The target is a Roadblock/LC7 family protein from Myxococcota.

Target sequence: MFKEQIQKVVDALGNGYGGIIMGLDGIAVDSYVRDSGGFDINIVTMEFSFILTQVTKAAETLKIGGLEELVVKAEQLVLVMRMINEQYFLAVALPPDGNLGKCRFLMRLTAPKLLSELI

Starting minibinder sequence: NLIRLFIIIIKIARRTIIAKKKGNKKLVKIFEKQLKEKSEEYSKKTGISPKTVISIATSIAKLLS

The predicted pose of the binder on its target:
Amino acid sequence: MFKEQIQKVVDALGNGYGGIIMGLDGIAVDSYVRDSGGFDINIVTMEFSFILTQVTKAAETLKIGGLEELVVKAEQLVLVMRMINEQYFLAVALPPDGNLGKCRFLMRLTAPKLLSELI
Amino acid sequence: NLIRLFIIIIKIARRTIIAKKKGNKKLVKIFEKQLKEKSEEYSKKTGISPKTVISIATSIAKLLS
């Protein structure tokens, strides 16, 4: 199930806030919140989905291929977004001191597993 | 806001249509549940039946596709 795959990634980080599978339309497919960290992960992810859409369009215009990953590293929140296919992405939210490298690695392994369920 | 909610319902209807075309029964089940839940929310605020809300949103989603 989608939630179980999200949970495995988030829980493995120790201090991950949560994760979400979302479409570029800004609407969640499924989510898991471990500890919100004071953020609404759905709203945060939705807001950045609009940015992700624009980055995807820019990559297409520049002919550099499909976008794979976008990381927002801010003072109070880290949001990692990884494309699953042309319509959906996986996002994981971390505190600023979270293990970004481990998060990116786990999401790289997880996104292909989600693809077969989103086609 | 009612306009925003209705736009969300249209988007869910569109993704449901796409999932049906691809034959993804699991994803269709998820999206139809989302469609029902959001349409019921809109119905409570407007008095329009959820069935009518879904029918209109689906028709609009088909036109935008």

All structures and binding outcomes described here come from computation, and none has been measured.

The first variant puts isoleucine in place of the binder's Arg15 and leucine in place of its Phe31. Arg15 forms a salt bridge with target Asp25, lies against Ile27 and hydrogen-bonds to the backbone of Ile27 and Ala28, while Phe31 rests on target Val29. The pair is expected to reduce affinity sharply. No reliable bound structure emerges, and the effects of the two mutations cannot be separated here. The starting sequence remains the working design.

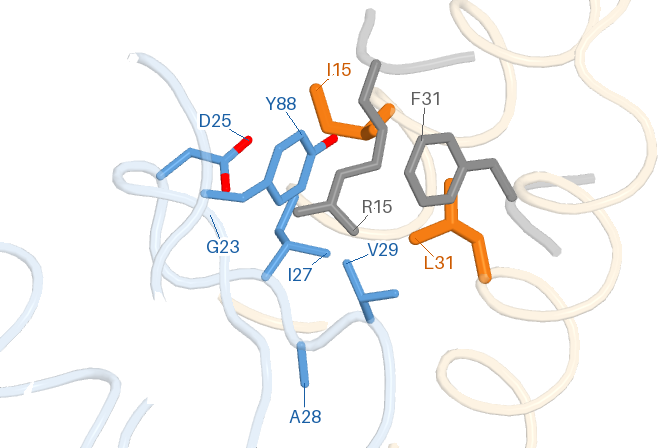
Isoleucine in place of Arg15 and leucine in place of Phe31 near target Asp25, Ile27 and Val29, with old side chains gray, new ones orange and target residues blue. These views use one predicted model apiece and draw its polar contacts as dashes; the text follows the consensus of the predictions, so the two can differ.

Tryptophan in place of Lys26, in the binder's second helix, removes a salt bridge to target Glu117. The variant ranks lower and is set aside. Its placement on the target is uncertain, so the cause is unclear, though a bulky indole may be hard to accommodate here.

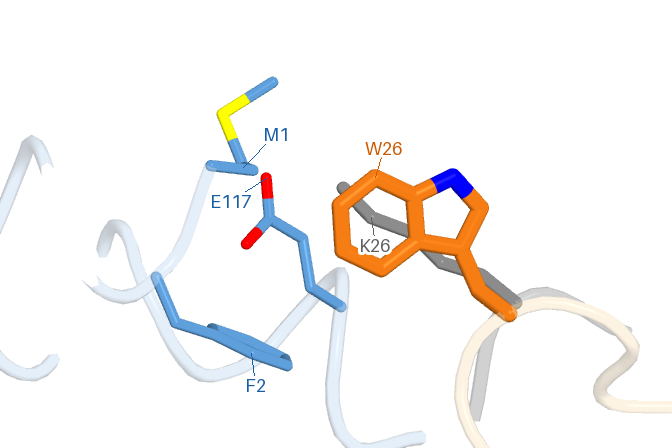
Tryptophan in place of Lys26, beside target Met1, Phe2 and Glu117.

The neighboring binder residue, Leu27, sits against target Phe2 and Leu118. With isoleucine in its place, predicted affinity is essentially unchanged, and leucine stays. Isoleucine touches the same two residues, as suits a hydrophobic group of equal size. Elsewhere, binder Arg15 loses its hold on target Ile27 and Ala28, while new contacts to Asp25, Val29 and Tyr88 may compensate.

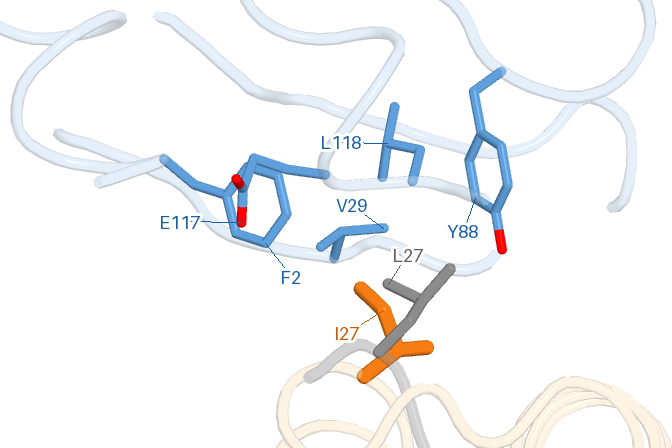
Isoleucine in place of Leu27, with target Phe2, Val29 and Leu118.

Methionine in place of the same Leu27 offers target Phe2 and Leu118 a longer, unbranched partner. The modelled interaction gets weaker, and the mutation is dropped. Both contacts persist and binder Lys11 gains a hydrogen bond to the Asp25 backbone, but binder Asn24 loses its bond to the Glu117 backbone. A flexible chain may seat the adjoining loop less well than a compact, branched one.

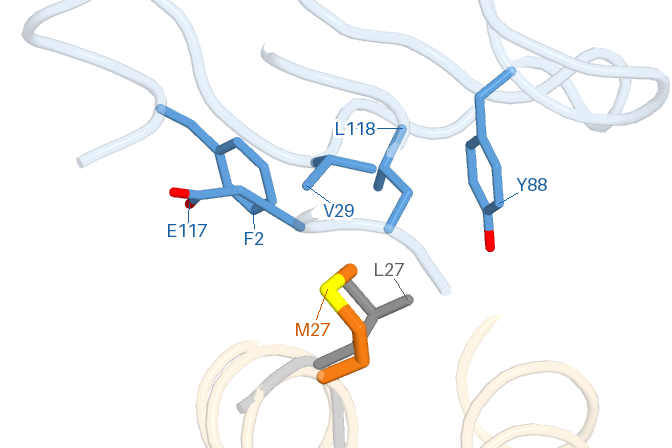
Methionine in place of Leu27, near target Phe2, Glu117 and Leu118.

Leucine in place of Arg15, in the binder's first helix, gives up the salt bridge to target Asp25 and the backbone bonds to Ile27 and Ala28. This is predicted to improve binding, and the variant becomes the working design. Leucine still touches target Ile27, binder Lys11 bonds to the Asp25 backbone, and binder Leu27 and Ile30 both reach Val29. A shorter, neutral side chain may let the helices settle better against the target.

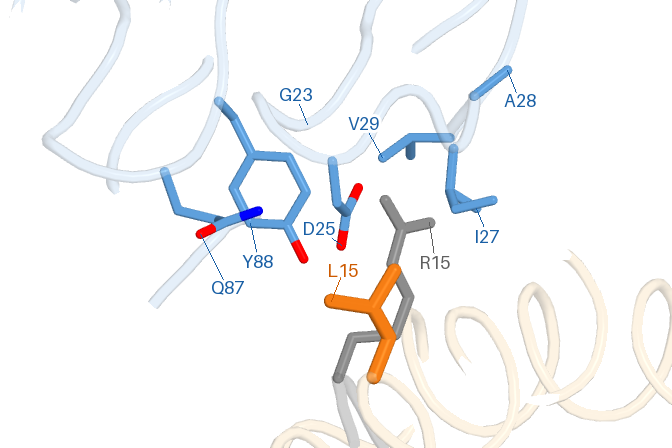
Leucine in place of Arg15, among target Asp25, Ile27, Ala28 and Tyr88.

Two first-helix residues with no lasting target contact change together: valine in place of Thr16 and serine in place of Ala19. The variant ranks higher, and both mutations are carried forward. Neither new residue engages the target, and binder Leu27 loses its contact with Val29. The contacts do not explain the gain, which cannot be assigned to either mutation alone.

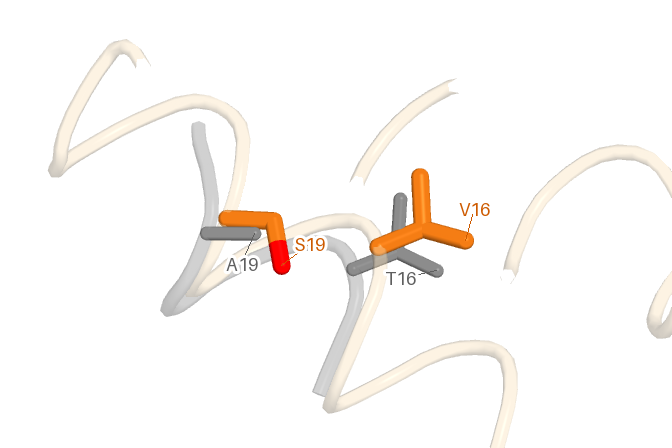
Valine in place of Thr16 and serine in place of Ala19, with no target residue near enough to show.

Isoleucine in place of Val53 alters a site in the binder's third helix that has no regular contact with the target. The computed interaction is about as strong as before, so valine stays. Isoleucine also remains clear of the target, which probably makes the extra carbon unimportant.

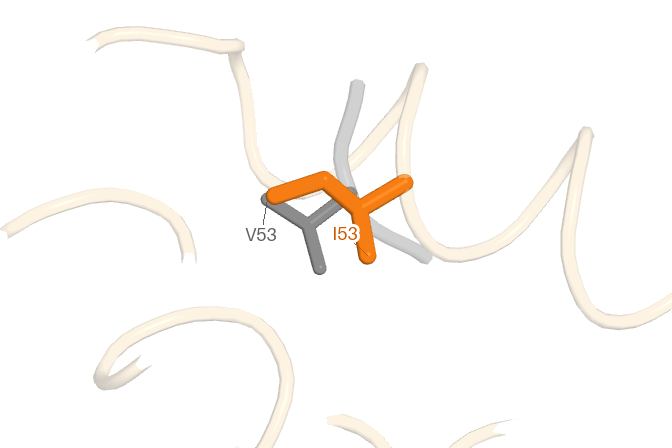
Isoleucine in place of Val53, with no target residue within drawing range.

Glutamine in place of the binder's Leu15 brings a polar group to a position that touches only target Ile27. It is expected to enhance affinity and joins the working design. Glutamine keeps that contact and hydrogen-bonds to target Asp25 and Tyr88, while binder Lys22 gains a bond to Gln87. Its methylene groups and neutral amide appear to match a site that is partly nonpolar and partly polar.

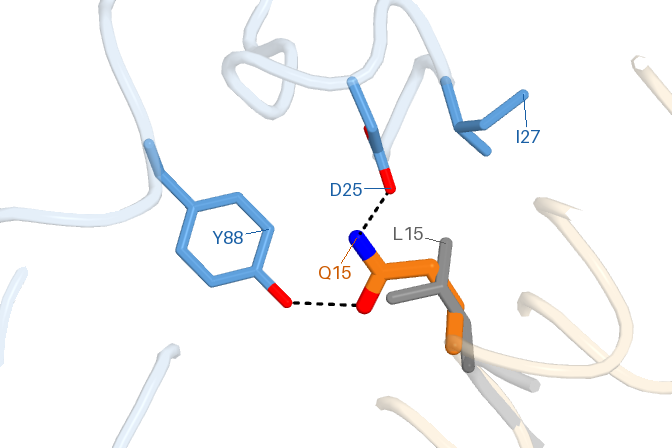
Glutamine in place of Leu15, with target Asp25, Ile27 and Tyr88.

Lysine in place of the binder's Leu27 sets a charge where leucine meets target Phe2 and Leu118. The mutation is predicted to destabilize the complex severely and is discarded. The model finds no dependable binding arrangement, plausibly because burying an ammonium group among nonpolar side chains is costly.

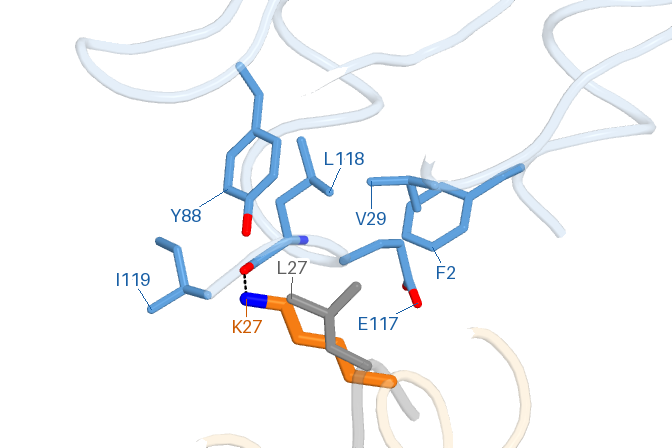
Lysine in place of Leu27, near target Phe2 and Leu118.

Binder Phe31 now lies across target Ile27 and Val29. Leucine in place of Phe31, this time alone, ranks far lower, and phenylalanine is retained. Again there is no trustworthy bound structure. The broad aromatic ring probably covers this patch in a way leucine cannot. This mutation could account for the first variant's result, so isoleucine at position 15 remains unjudged.

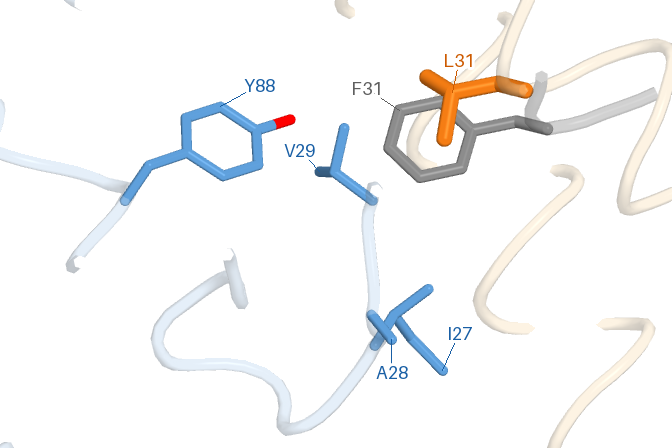
Leucine in place of Phe31, beside target Ile27, Val29 and Tyr88.

Glycine in place of the binder's Ile30 removes a side chain that spans target Phe2 and Val29. The modelled interaction gets much weaker, so isoleucine stays. Glycine only grazes Val29. Nearby residues pick up contacts, but binder Gln15 loses target Ile27 and Tyr88, and Lys22 loses Gln87. Lost hydrophobic bulk and glycine's poor helix propensity probably both contribute.

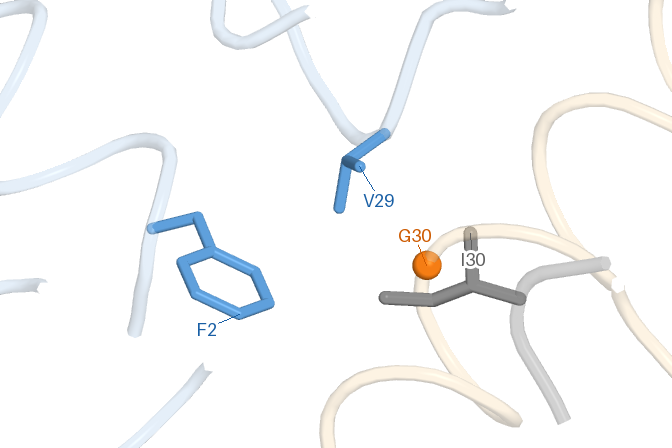
Glycine in place of Ile30, facing target Phe2 and Val29.

In the binder's first helix, Lys11 leans on target Ile27. Asparagine in place of Lys11 is predicted to impair binding and is not kept. The Ile27 contact survives, so the contacts give no clear explanation. Lysine's longer aliphatic stem, or its charge near target Asp25, may be the better fit.

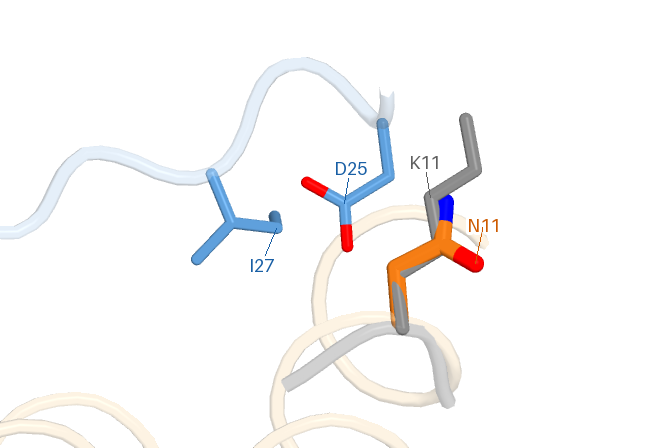
Asparagine in place of Lys11, near target Asp25 and Ile27.

Another variant combines arginine in place of Gln15 with lysine in place of Ser55. Binder Gln15 bonds to target Asp25 and Tyr88 and touches Ile27, whereas Ser55, in the third helix, has no consistent partner on the target. The combination ranks lower, and neither mutation is adopted. Arginine forms a salt bridge with Asp25 and engages Gln87 and Tyr88, but leaves Ile27, and binder Lys22 loses its bond to Gln87. Lys55 stays out of contact. The interface changes center on arginine, although this pair does not isolate it.

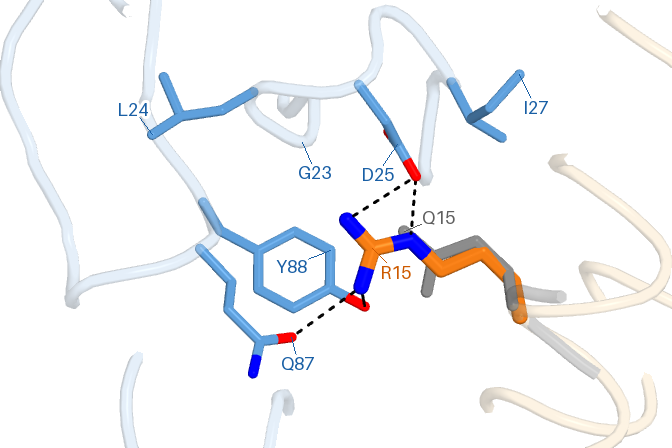
Arginine in place of Gln15, among target Asp25, Ile27, Gln87 and Tyr88.

In the working design, binder Lys26 touches target Phe2 as well as pairing with Glu117. Histidine in place of Lys26 leaves predicted affinity about level, and lysine remains. Histidine keeps the Phe2 contact without the salt bridge, suggesting that the ion pair adds little.

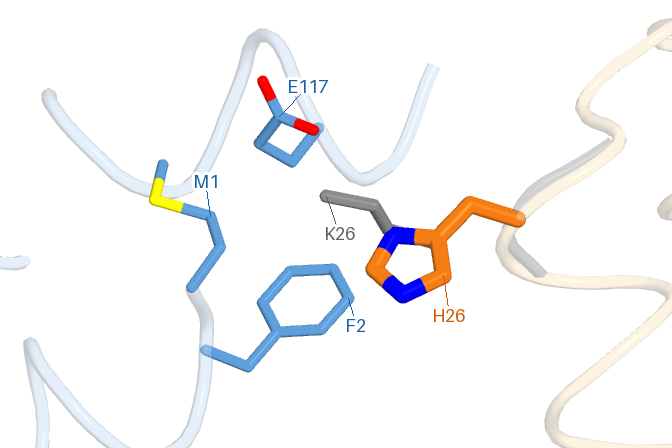
Histidine in place of Lys26, beside target Phe2 and Glu117.

Phenylalanine in place of Gln34, farther along the binder's second helix, removes a hydrogen bond to the backbone of target Ala28. This is expected to reduce affinity, so glutamine stays. The ring finds target Val29, but that contact apparently does not repay the loss of a partner for a polar backbone group.

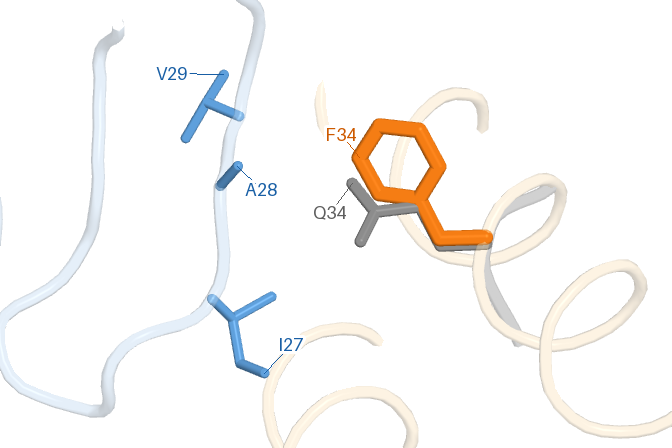
Phenylalanine in place of Gln34, near target Ala28 and Val29.

Valine in place of Ile12 is paired with leucine in place of Lys26. Binder Ile12 touches target Ile27, and Lys26 meets Phe2 and Glu117. The variant ranks about equally with the working design, which is left as it is. Valine still reaches Ile27, though binder Gln15 no longer does, and leucine keeps only Phe2. As with histidine, the salt bridge seems dispensable, although the two mutations could offset each other.

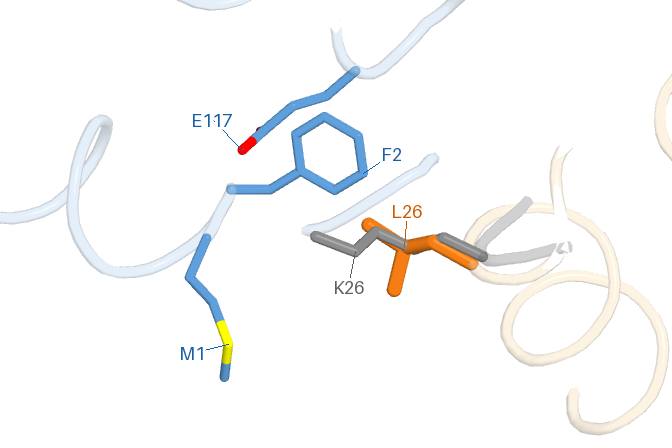
Leucine in place of Lys26, with target Met1, Phe2 and Glu117.

Arginine in place of the binder's Gln15 is then tested alone, again replacing the amide's contacts with target Asp25, Ile27 and Tyr88. It is predicted to destabilize the complex, and glutamine is retained. As before, arginine engages Asp25, Gln87 and Tyr88 while leaving Ile27, and binder Lys22 loses Gln87. Arginine is thus enough to cause a decline without Lys55. It may be too long for the site, competing with Lys22 and bringing a second positive charge close to it.

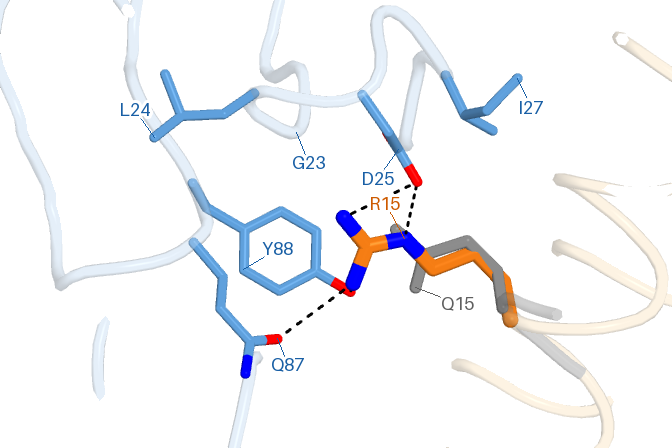
Arginine in place of Gln15, beside target Asp25, Gln87 and Tyr88.

Asn24, in the loop between the binder's first two helices, hydrogen-bonds to the backbone of target Glu117 and Ile119. Arginine in place of Asn24 is predicted to impair binding greatly and is rejected. It bonds to target Gln87 instead, and binder Lys22 loses that partner. Binder Leu27 gains Val29 and Tyr88, while Gln15 loses Ile27. The short amide probably fastens the loop to the target's C-terminus at a distance arginine cannot match.

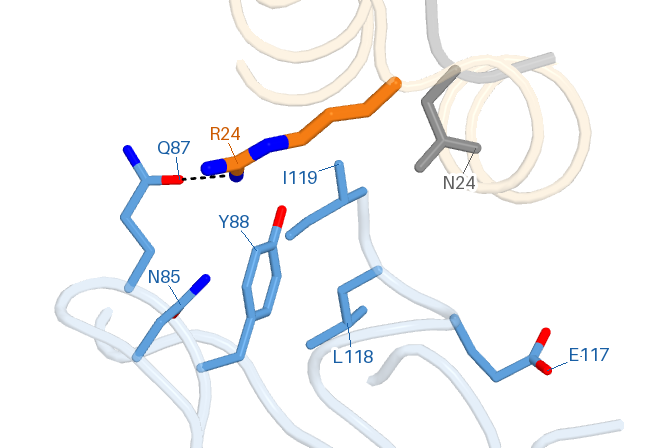
Arginine in place of Asn24, near target Gln87, Glu117 and Ile119.

Asparagine in place of Lys26 and valine in place of Leu27 shorten adjacent binder residues that both touch target Phe2, with lysine also reaching Glu117 and leucine Leu118. The variant ranks far lower and is not adopted. Asparagine makes no lasting contact, valine keeps only Phe2, and binder Gln15 loses target Ile27. Thinner hydrophobic coverage is a likely cause, but neither mutation can be singled out.

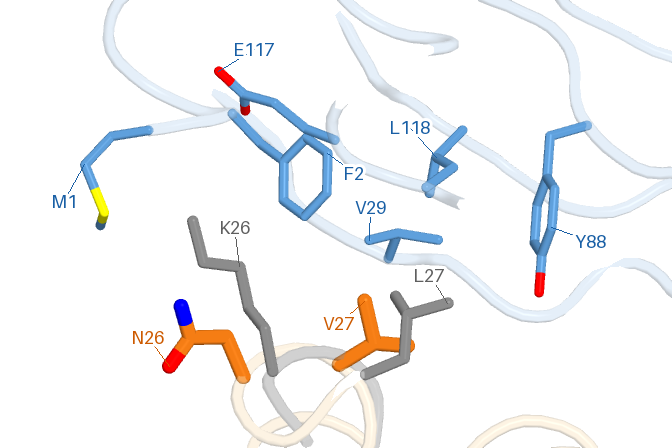
Asparagine in place of Lys26 and valine in place of Leu27, near target Phe2, Glu117 and Leu118.

The best design overall has glutamine in place of Arg15, valine in place of Thr16 and serine in place of Ala19. It ranks far higher than the starting design, and its interface is predicted with confidence.

Final minibinder sequence: NLIRLFIIIIKIARQVIISKKKGNKKLVKIFEKQLKEKSEEYSKKTGISPKTVISIATSIAKLLS

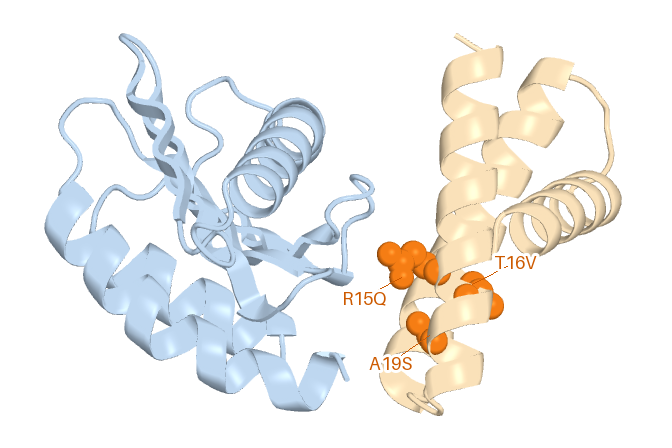
The final complex, with the target pale blue, the binder pale orange and side chains that differ from the start shown as orange spheres.

For this target, the predictions favor a hydrophobic face on the binder's second helix: leucine or isoleucine at 27 against target Phe2 and Leu118, isoleucine at 30 across Phe2 and Val29, and phenylalanine at 31 over Ile27 and Val29. Around it they favor neutral amides, with binder Asn24 and Gln34 bonding to the target backbone and Gln15 linking Asp25 and Tyr88. Binder Lys11 and Ile12 also cover target Ile27. Position 26 is more tolerant, accepting lysine, histidine or, in a paired variant, leucine, each touching Phe2. Val16 and Ser19 help as a pair for reasons the contacts do not reveal. Binder Arg4 and Ile8 meet target Glu47 and Met46, and Lys22 bonds to Gln87, but these positions are untested.

The predictions argue against shrinking binder positions 30 and 31, and against lysine or methionine at 27, tryptophan at 26, asparagine at 11 and phenylalanine at 34. They also disfavor arginine at 15 or 24, where a compact amide fares better even with an acidic target residue close by.